# Reading a minibinder interface on a bacterial repressor

A lone tyrosine near the C-terminus is the only aromatic residue in this binding site, a largely helical surface of hydrophobic side chains bordered by charged ones. The target is a bacterial metal/formaldehyde-sensitive transcriptional repressor, and the binder is an 89-residue minibinder. Every structure and outcome here comes from prediction, with no affinity measured.

Target sequence: MAHTIHSKKQLLTRVRRIKGQAEALERALDDEKECSAVLQQIAAIRGAINGLMSEVMEGYIREHLSPDVPEQQRNEDLEKLVSVIRSYLK

Starting binder: PSLRERLASIYARLLRRVRPELDPIHYRLIRATIEIMQENADDDDELEFGAHFVVKIVGAVAEFYPGNTEFQQAVRDFKRAVRRALRAR

Structure prediction before any mutation:
């Protein structure tokens, strides 16, 4: 998925944060931290993933659904996006 | 009315107002997103998540229409209505 340099940087920053959160969760489980703390960390990771998903979808709309893109390709890419949205809610 | 019914009314109003302003592909995206969120929500928390999700999709589409005052006003009214409905839960 092609983006501007700023968009790519923003996406990678979010990914790196999620990686750090996953590493912290791994340490919390290894250290046998309280269940409530582990649950809160899982909830935070889910929120971070939702933020990443939203940013990637916004970029997808900008790049693939722009009026400048041929209609046939936009129709195909619209259906791909709708399928991804439906799957994400499962 | 339930949150589901209030949101359905808000979405219907948005779709009616934006249909004449939007590229058909953008309209279909917004409509499909709304249908997915309403069909897959089992409770008010999921309805709220769906409403925020639709707001984000509409916002991304709106970037293609900076000079369309009718569409931009419809988007502002939509966001306000959603916020009010979620606050009244």
């Amino acid at each position: 998925m092609a983006h501007t340099i700023h968009s790519k940087k923003q996406l990678l920053t979010r990914v790196r944060r999620i990686k750090g959160q996953a590493e912290a969760l791994e340490r919390a489980l290894d250290d046998e931290k309280e269940c409530s703390a582990v649950l809160q960390q899982i909830a935070a990771i889910r929120g971070a993933i939702n933020g990443l998903m939203s940013e990637v979808m916004e970029g997808y709309i900008r790049e693939h659904l722009s009026p400048d893109v041929p209609e046939q390709q936009r129709n195909e890419d619209l259906e791909k996006l709708v399928s991804v949205i439906r799957s994400y809610l499962k | 009315p339930s949150l589901r019914e209030r949101l359905a009314s808000i979405y219907a109003r948005l779709l009616r107002r934006v249909r004449p302003e939007l590229d058909p592909i953008h309209y279909r995206l917004i409509r499909a997103t709304i249908e997915i969120m309403q069909e897959n929500a089992d409770d008010d928390d999921e309805l709220e998540f769906g409403a925020h999700f639709v707001v984000k999709i509409v916002g991304a589409v709106a970037e293609f229409y900076p000079g369309n005052t009718e569409f931009q006003q419809a988007v502002r009214d939509f966001k306000r209505a959603v916020r009010r409905a979620l606050r009244a839960r």

The binder docks through helices 2 and 3. On helix 2, L29 lies against target I61, L78 and L81, and I36 against target I85 and R86. On helix 3, F53 meets target M57 and I85, while F64 covers target I61, R62, S66 and P67. Salt bridges join binder D23 to target R74 and binder E63 to target R62.

Each design is compared with its parent, the best binder so far. Edits always refer to the binder, and target residues are marked as such.

## Design 1

N40->Q with F64->V appears inconsequential for predicted binding. On helix 2, N40 only grazes target L89, whereas the longer glutamine reaches target K90 and makes a backbone hydrogen bond. Valine gives up nearly all of the phenylalanine's contacts. A gain may be offsetting a loss, and the starting binder remains the parent.

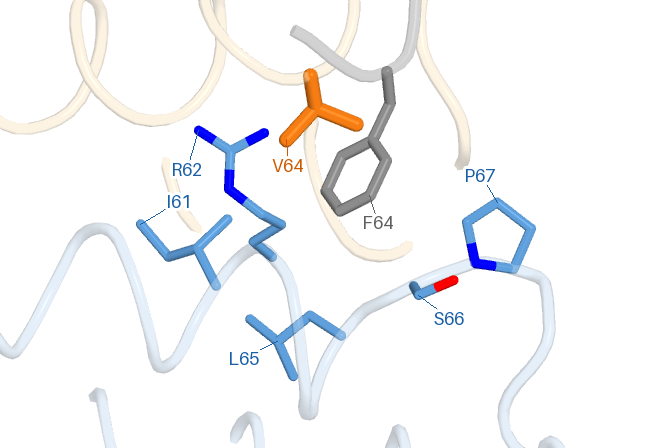
F64->V beside target I61, R62 and P67, with the old side chain in gray, the new in orange and target residues in blue. The close-ups each come from a single predicted structure, whose polar contacts are dashed; a bond that most other predictions lack is treated as absent in the text.

## Design 2

In silico, affinity of the D23->E, L29->V, K56->Y, A60->E variant falls far below the parent's. No reliable pose emerges, so we can reason only from the old contacts. Valine may be too short for the hydrophobic patch under L29, and glutamate at 60 would put a negative charge beside target E58.

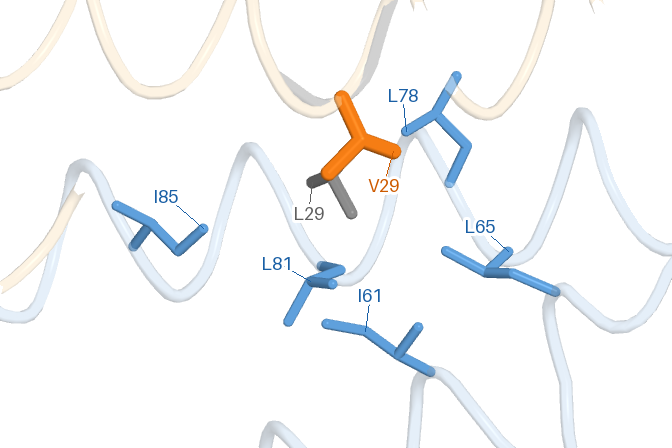
L29->V near target I61, L78 and L81, with the variant overlaid on the parent's pose.

## Design 3

L29->V with V61->S is predicted to weaken binding greatly, again leaving no dependable pose. Binder V61, on helix 3, only brushes target I61. Both edits remove nonpolar surface near that residue, and although the recurring L29->V is a suspect, serine could also unsettle the binder's own packing.

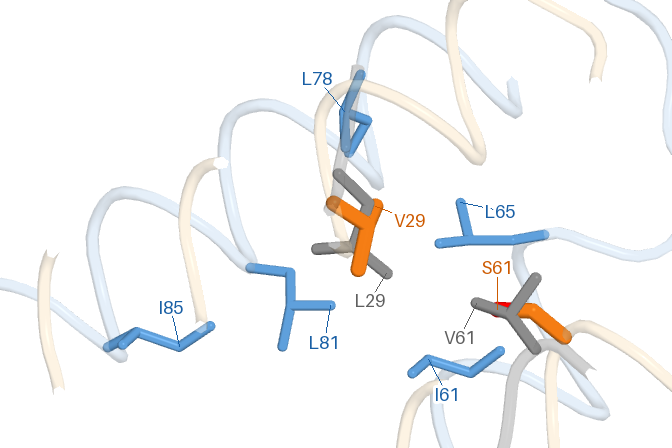
L29->V and V61->S with target I61, L65, L78 and L81.

## Design 4

In silico, D23->S with R28->I should lower affinity. Serine in the loop cannot keep the salt bridge to target R74. Isoleucine on helix 2 still rests on target L78, but lacks the arginine's hydrogen bond to target N75 and salt bridge to target E79. Losing these polar links together is a plausible cause.

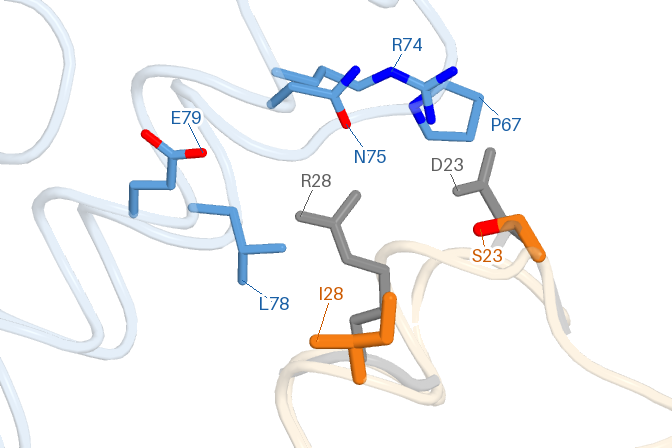
R28->I and D23->S near target R74, N75, L78 and E79.

## Design 5

In this binder, D23->Q, T33->Y, I36->W and F53->V sharply reduce predicted binding, and the complex cannot be modelled with confidence. Glutamine removes the charge facing target R74. Around target I85, two helix 2 side chains grow much larger while one on helix 3 shrinks, which may spoil the fit.

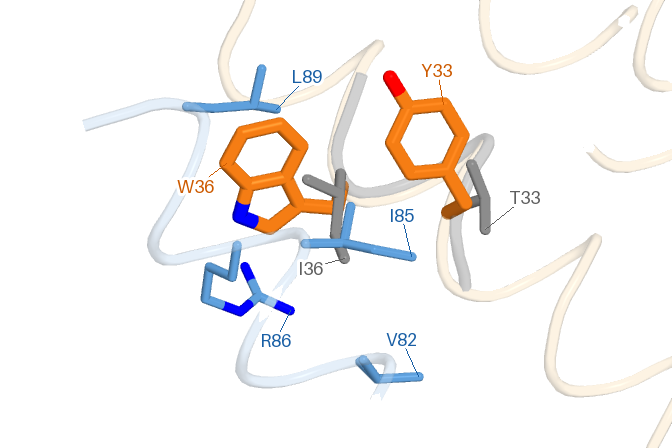
I36->W and T33->Y near target V82, I85, R86 and L89, with the variant superimposed on the parent's pose.

## Design 6

The combination D23->E, I25->V, N40->Q and F53->L appears beneficial to predicted binding. Glutamate preserves the salt bridge to target R74, and valine keeps target R74 and L78 while releasing N75. L53 retains target M57 but leaves I85.

Q40 now hydrogen-bonds to the backbone of target R86 and lies against K90. Elsewhere, binder F49 reaches the tyrosine, target Y88, and binder E46 pairs with target R46. These added contacts may explain the gain, though no single edit is isolated. All four edits pass into the new parent.

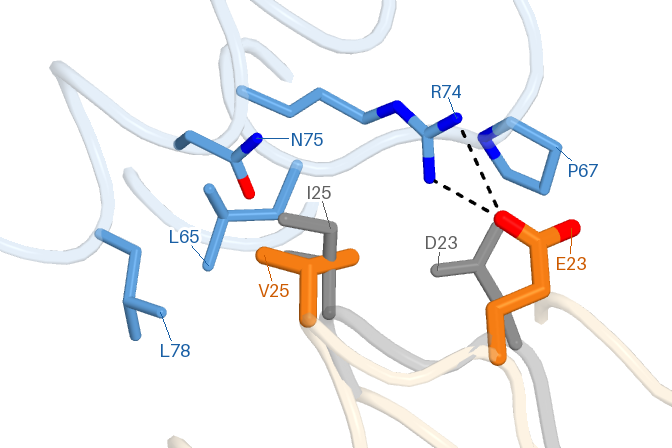
I25->V and D23->E beside target R74, N75 and L78.

## Design 7

In silico, the H26->N, R28->W, M37->D, Q40->E variant drops well below the parent in affinity. All four edits lie on helix 2, and three cost hydrogen bonds: H26 to the backbone of target L65, R28 to target N75, and Q40 to the backbone of target R86. Aspartate also brings a charge to where methionine lay against target L89, probably a poor match for a leucine.

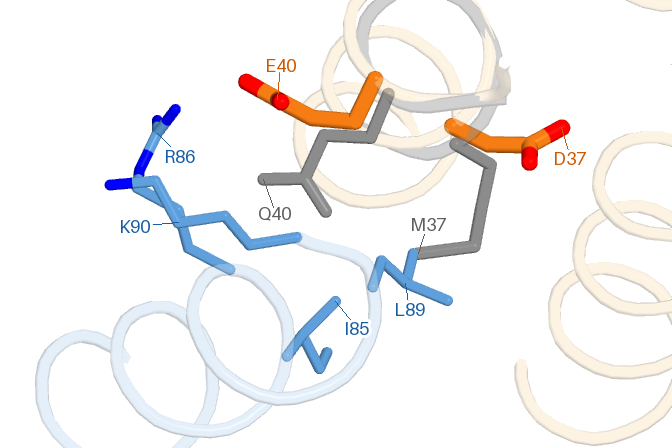
Q40->E and M37->D near target R86, L89 and K90.

## Design 8

Together, E23->I, L29->K, D42->Q and L53->I are expected to weaken binding severely, and no trustworthy pose is found. Lysine would bury a charge among target I61, L78 and L81, and isoleucine at 23 cannot pair with target R74. Either could be costly. L53 had rested on target M57, while loop residue D42 had no stable target contact.

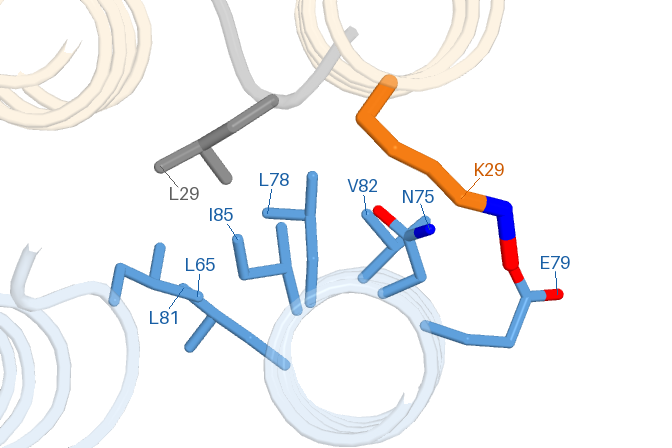
L29->K among target L65, L78, L81 and V82.

## Design 9

In silico, K56->R with K79->R should raise affinity. On helix 3, R56 keeps the lysine's packing on target S54 and E58 and its salt bridge to E58. It loses the bridge to target E55, however, and approaches the like-charged target R14. Position 79, on helix 4, stays clear of the target. The contacts do not explain the gain, but both arginines are carried forward.

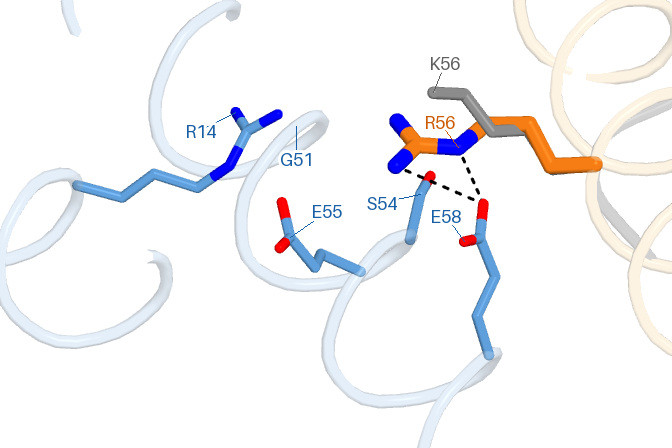
K56->R with target R14, S54, E55 and E58.

## Design 10

In this binder, A32->L, A60->I and E63->Y greatly reduce predicted binding. The enlarged side chains find no new partners: L32 still meets target V82, and I60 target E58 and I61. Tyrosine forfeits the salt bridge to target R62, and binder L29 slips off target L81. The added bulk may be holding the helices away from the surface.

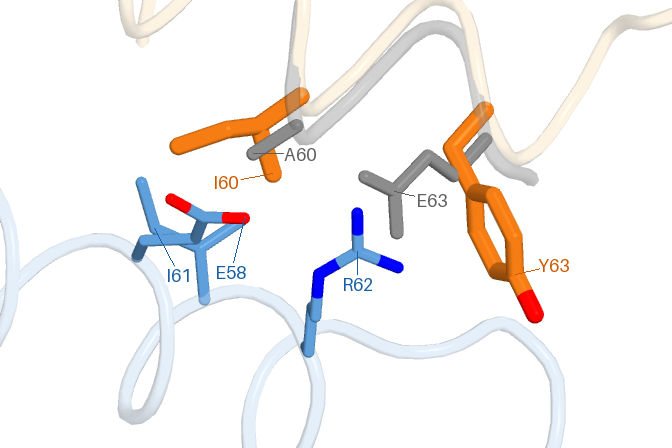
A60->I and E63->Y facing target E58, I61 and R62.

## Design 11

The set R28->L, L29->M and M37->V appears to leave predicted binding about the same. Flexible, nonpolar methionine keeps all of L29's partners and adds target L65. L28 stays on target L78 and V37 on target L89, but the hydrogen bonds from binder positions 28 and 40 disappear. Extra packing may compensate for them, and design 9 remains the parent.

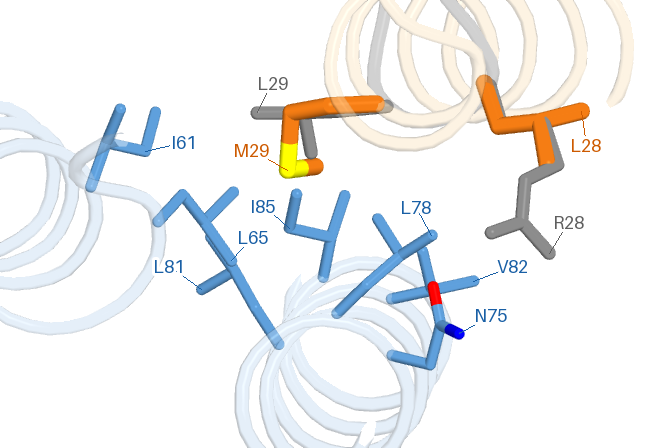
L29->M and R28->L with target I61, L65, N75, L78 and L81.

## Design 12

In silico, affinity of the L29->I, E46->Q, R56->E variant declines relative to the parent. Glutamate at 56 turns a salt bridge with target E58 into a meeting of like charges. Isoleucine trades target I61 for L65, and Q46 loses a marginal contact with target R46. Repulsion is the simplest explanation, although branching close to the backbone at 29 may contribute.

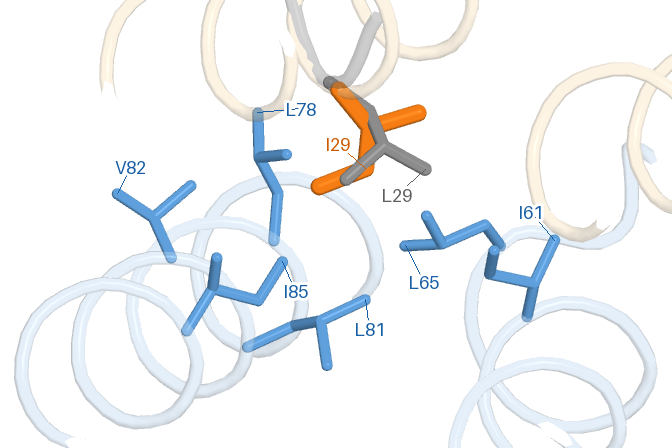
L29->I among target I61, L65, L78 and L81.

## Design 13

I36->W with I57->M is predicted to weaken binding. Tryptophan leaves target I85 for L89 and K90 and hydrogen-bonds to the backbone of target R86, a bond that binder Q40 loses. On helix 3, the new methionine keeps target I61 and adds target M57. Touching more residues is not necessarily a better fit, and the lost packing on target I85 may matter more.

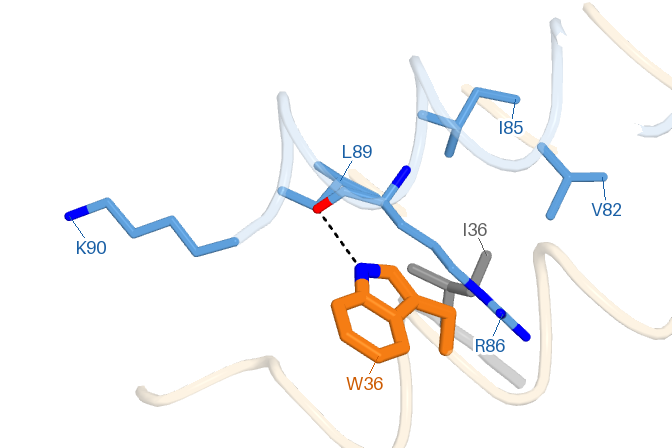
I36->W beside target I85, R86, L89 and K90.

## Design 14

In silico, V25->I, F49->S, L53->F and F64->L should lower affinity substantially. Positions 25 and 53 return to their starting residues, with I25 keeping the same partners and F53 gaining some. Serine at 49 abandons target N50, Y88 and L89. Where F64 spans target I61, R62, L65, S66 and P67, leucine holds only S66. Stripping rings from both ends of the helix 3 contact surface is the likely cost.

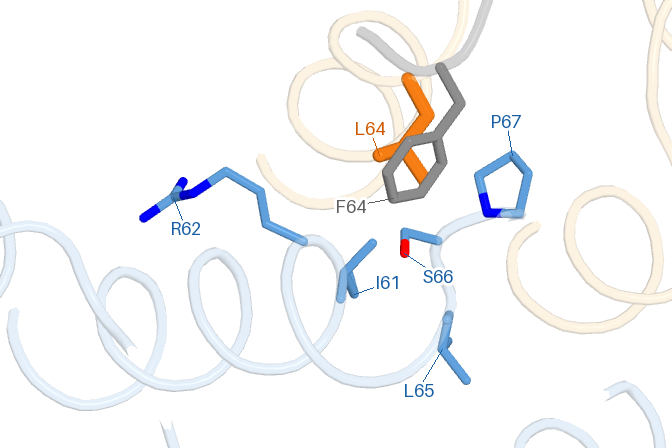
F64->L near target I61, R62, L65, S66 and P67.

## Design 15

In this binder, I36->V with F64->L markedly reduces predicted binding. Valine keeps target I85 and R86, but L64 retains only target S66 and P67, and binder E63 stops packing against target R62. This points toward position 64. Yet valine there was tolerated in design 1, so the ring's value may depend on the rest of the binder.

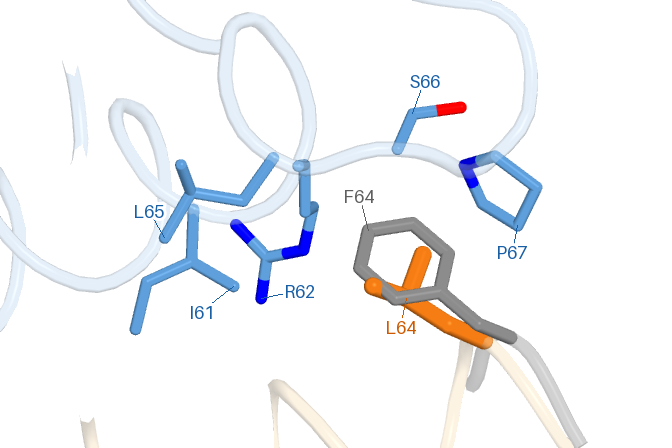
F64->L with target I61, R62, L65, S66 and P67.

## Design 16

The combination E23->V, V25->N, H26->F and I36->F appears highly detrimental to predicted binding, with no credible pose. The first three edits remove the charge facing target R74, the nonpolar contact with target L78, and the side chain that hydrogen-bonds to target L65. Phenylalanine may also be too bulky beside target I85.

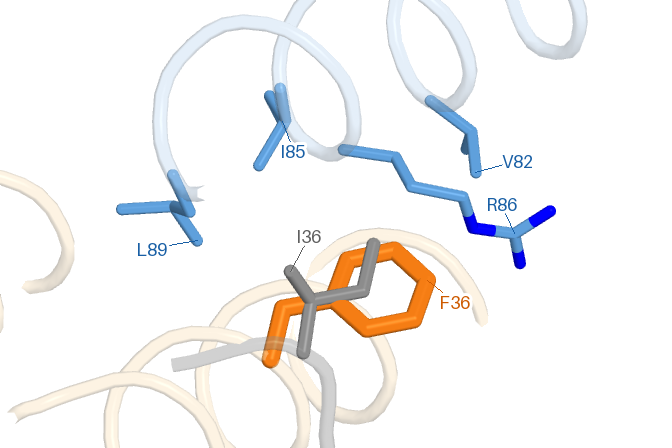
I36->F near target V82, I85, R86 and L89.

## Design 17

In silico, the P20->R, M37->A, F49->H variant's affinity improves over the parent's. Position 20, on helix 1, has no lasting target contact. Histidine keeps a ring against target N50 and Y88, and its polarity may suit those neighbors. Both H49 and A37 withdraw from target L89.

Binder I36 now packs on that leucine, Q40 hydrogen-bonds to its backbone, and L53 reaches target Y88. Binder R56 also moves away from target R14. Smaller side chains may let the target's C-terminal end settle more closely. All three edits enter the new parent.

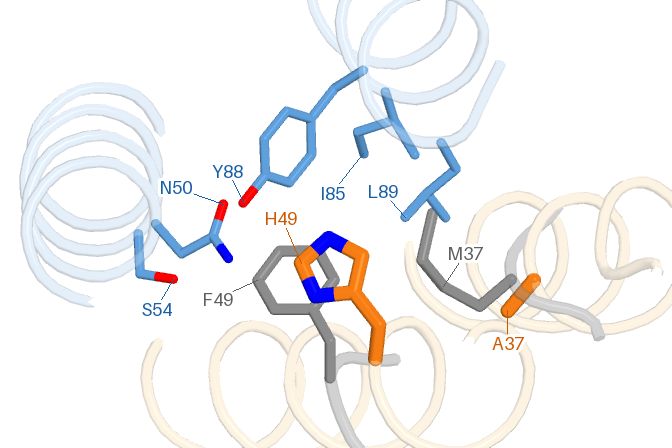
F49->H and M37->A around target N50, Y88 and L89.

## Design 18

E23->D, H52->R, F78->L and R87->A are predicted to have little effect on binding. Aspartate keeps the salt bridge to target R74, suggesting that charge matters more than length here. The other three positions, on helices 3 and 4, make no persistent target contact. Binder Q40 loses its hydrogen bond to target L89 at no evident cost, and the parent stands.

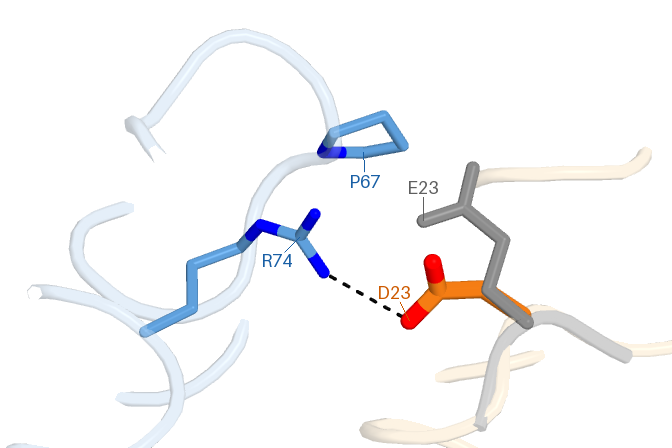
E23->D beside target P67 and R74.

## What this target asks of a binder

The best binder is design 17, which accumulates the edits of designs 6, 9 and 17. It has a confidently modelled interface and far better predicted binding than the start.

Final binder: PSLRERLASIYARLLRRVRRELEPVHYRLIRATIEIAQEQADDDDELEHGAHLVVRIVGAVAEFYPGNTEFQQAVRDFRRAVRRALRAR

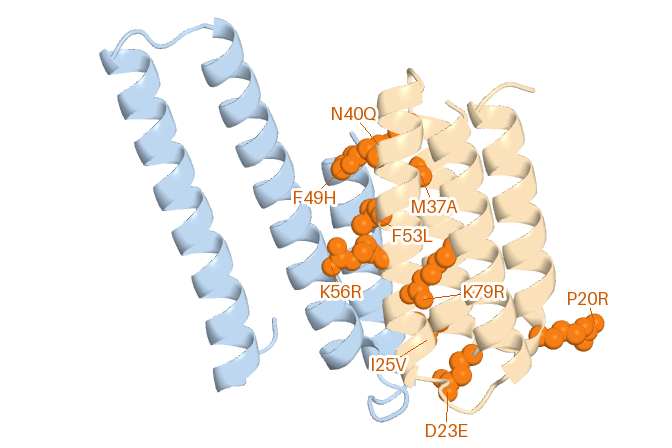
The final complex, with the target in pale blue, the binder in pale orange and side chains that differ from the start as orange spheres.

Because the edits came in groups, preferences at single positions are inferences. At the hydrophobic center, the predictions favor leucine or methionine at binder position 29, against target I61, L78 and L81, and isoleucine at 36, against target I85 and L89. They favor alanine at 32 and 60, leucine at 53 and isoleucine at 57. Phenylalanine at 64 covers the stretch from target I61 to P67, while a ring at 49, histidine in the best design, meets target Y88 with a small residue nearby at 37.

Around the rim, they favor an acid at 23 for target R74, arginine at 56 for target E55 and E58, and glutamate at 63 for target R62. H26 and Q40 supply hydrogen bonds to the target backbone, and R28 one to target N75, although design 11 manages without the latter two.

The changes to avoid, judging by the designs predicted to lose affinity, are charged or beta-branched residues at 29, aromatics at 36, bulk at 32 and 60, leucine at 64, loss of the acid at 23, and acids facing target E58.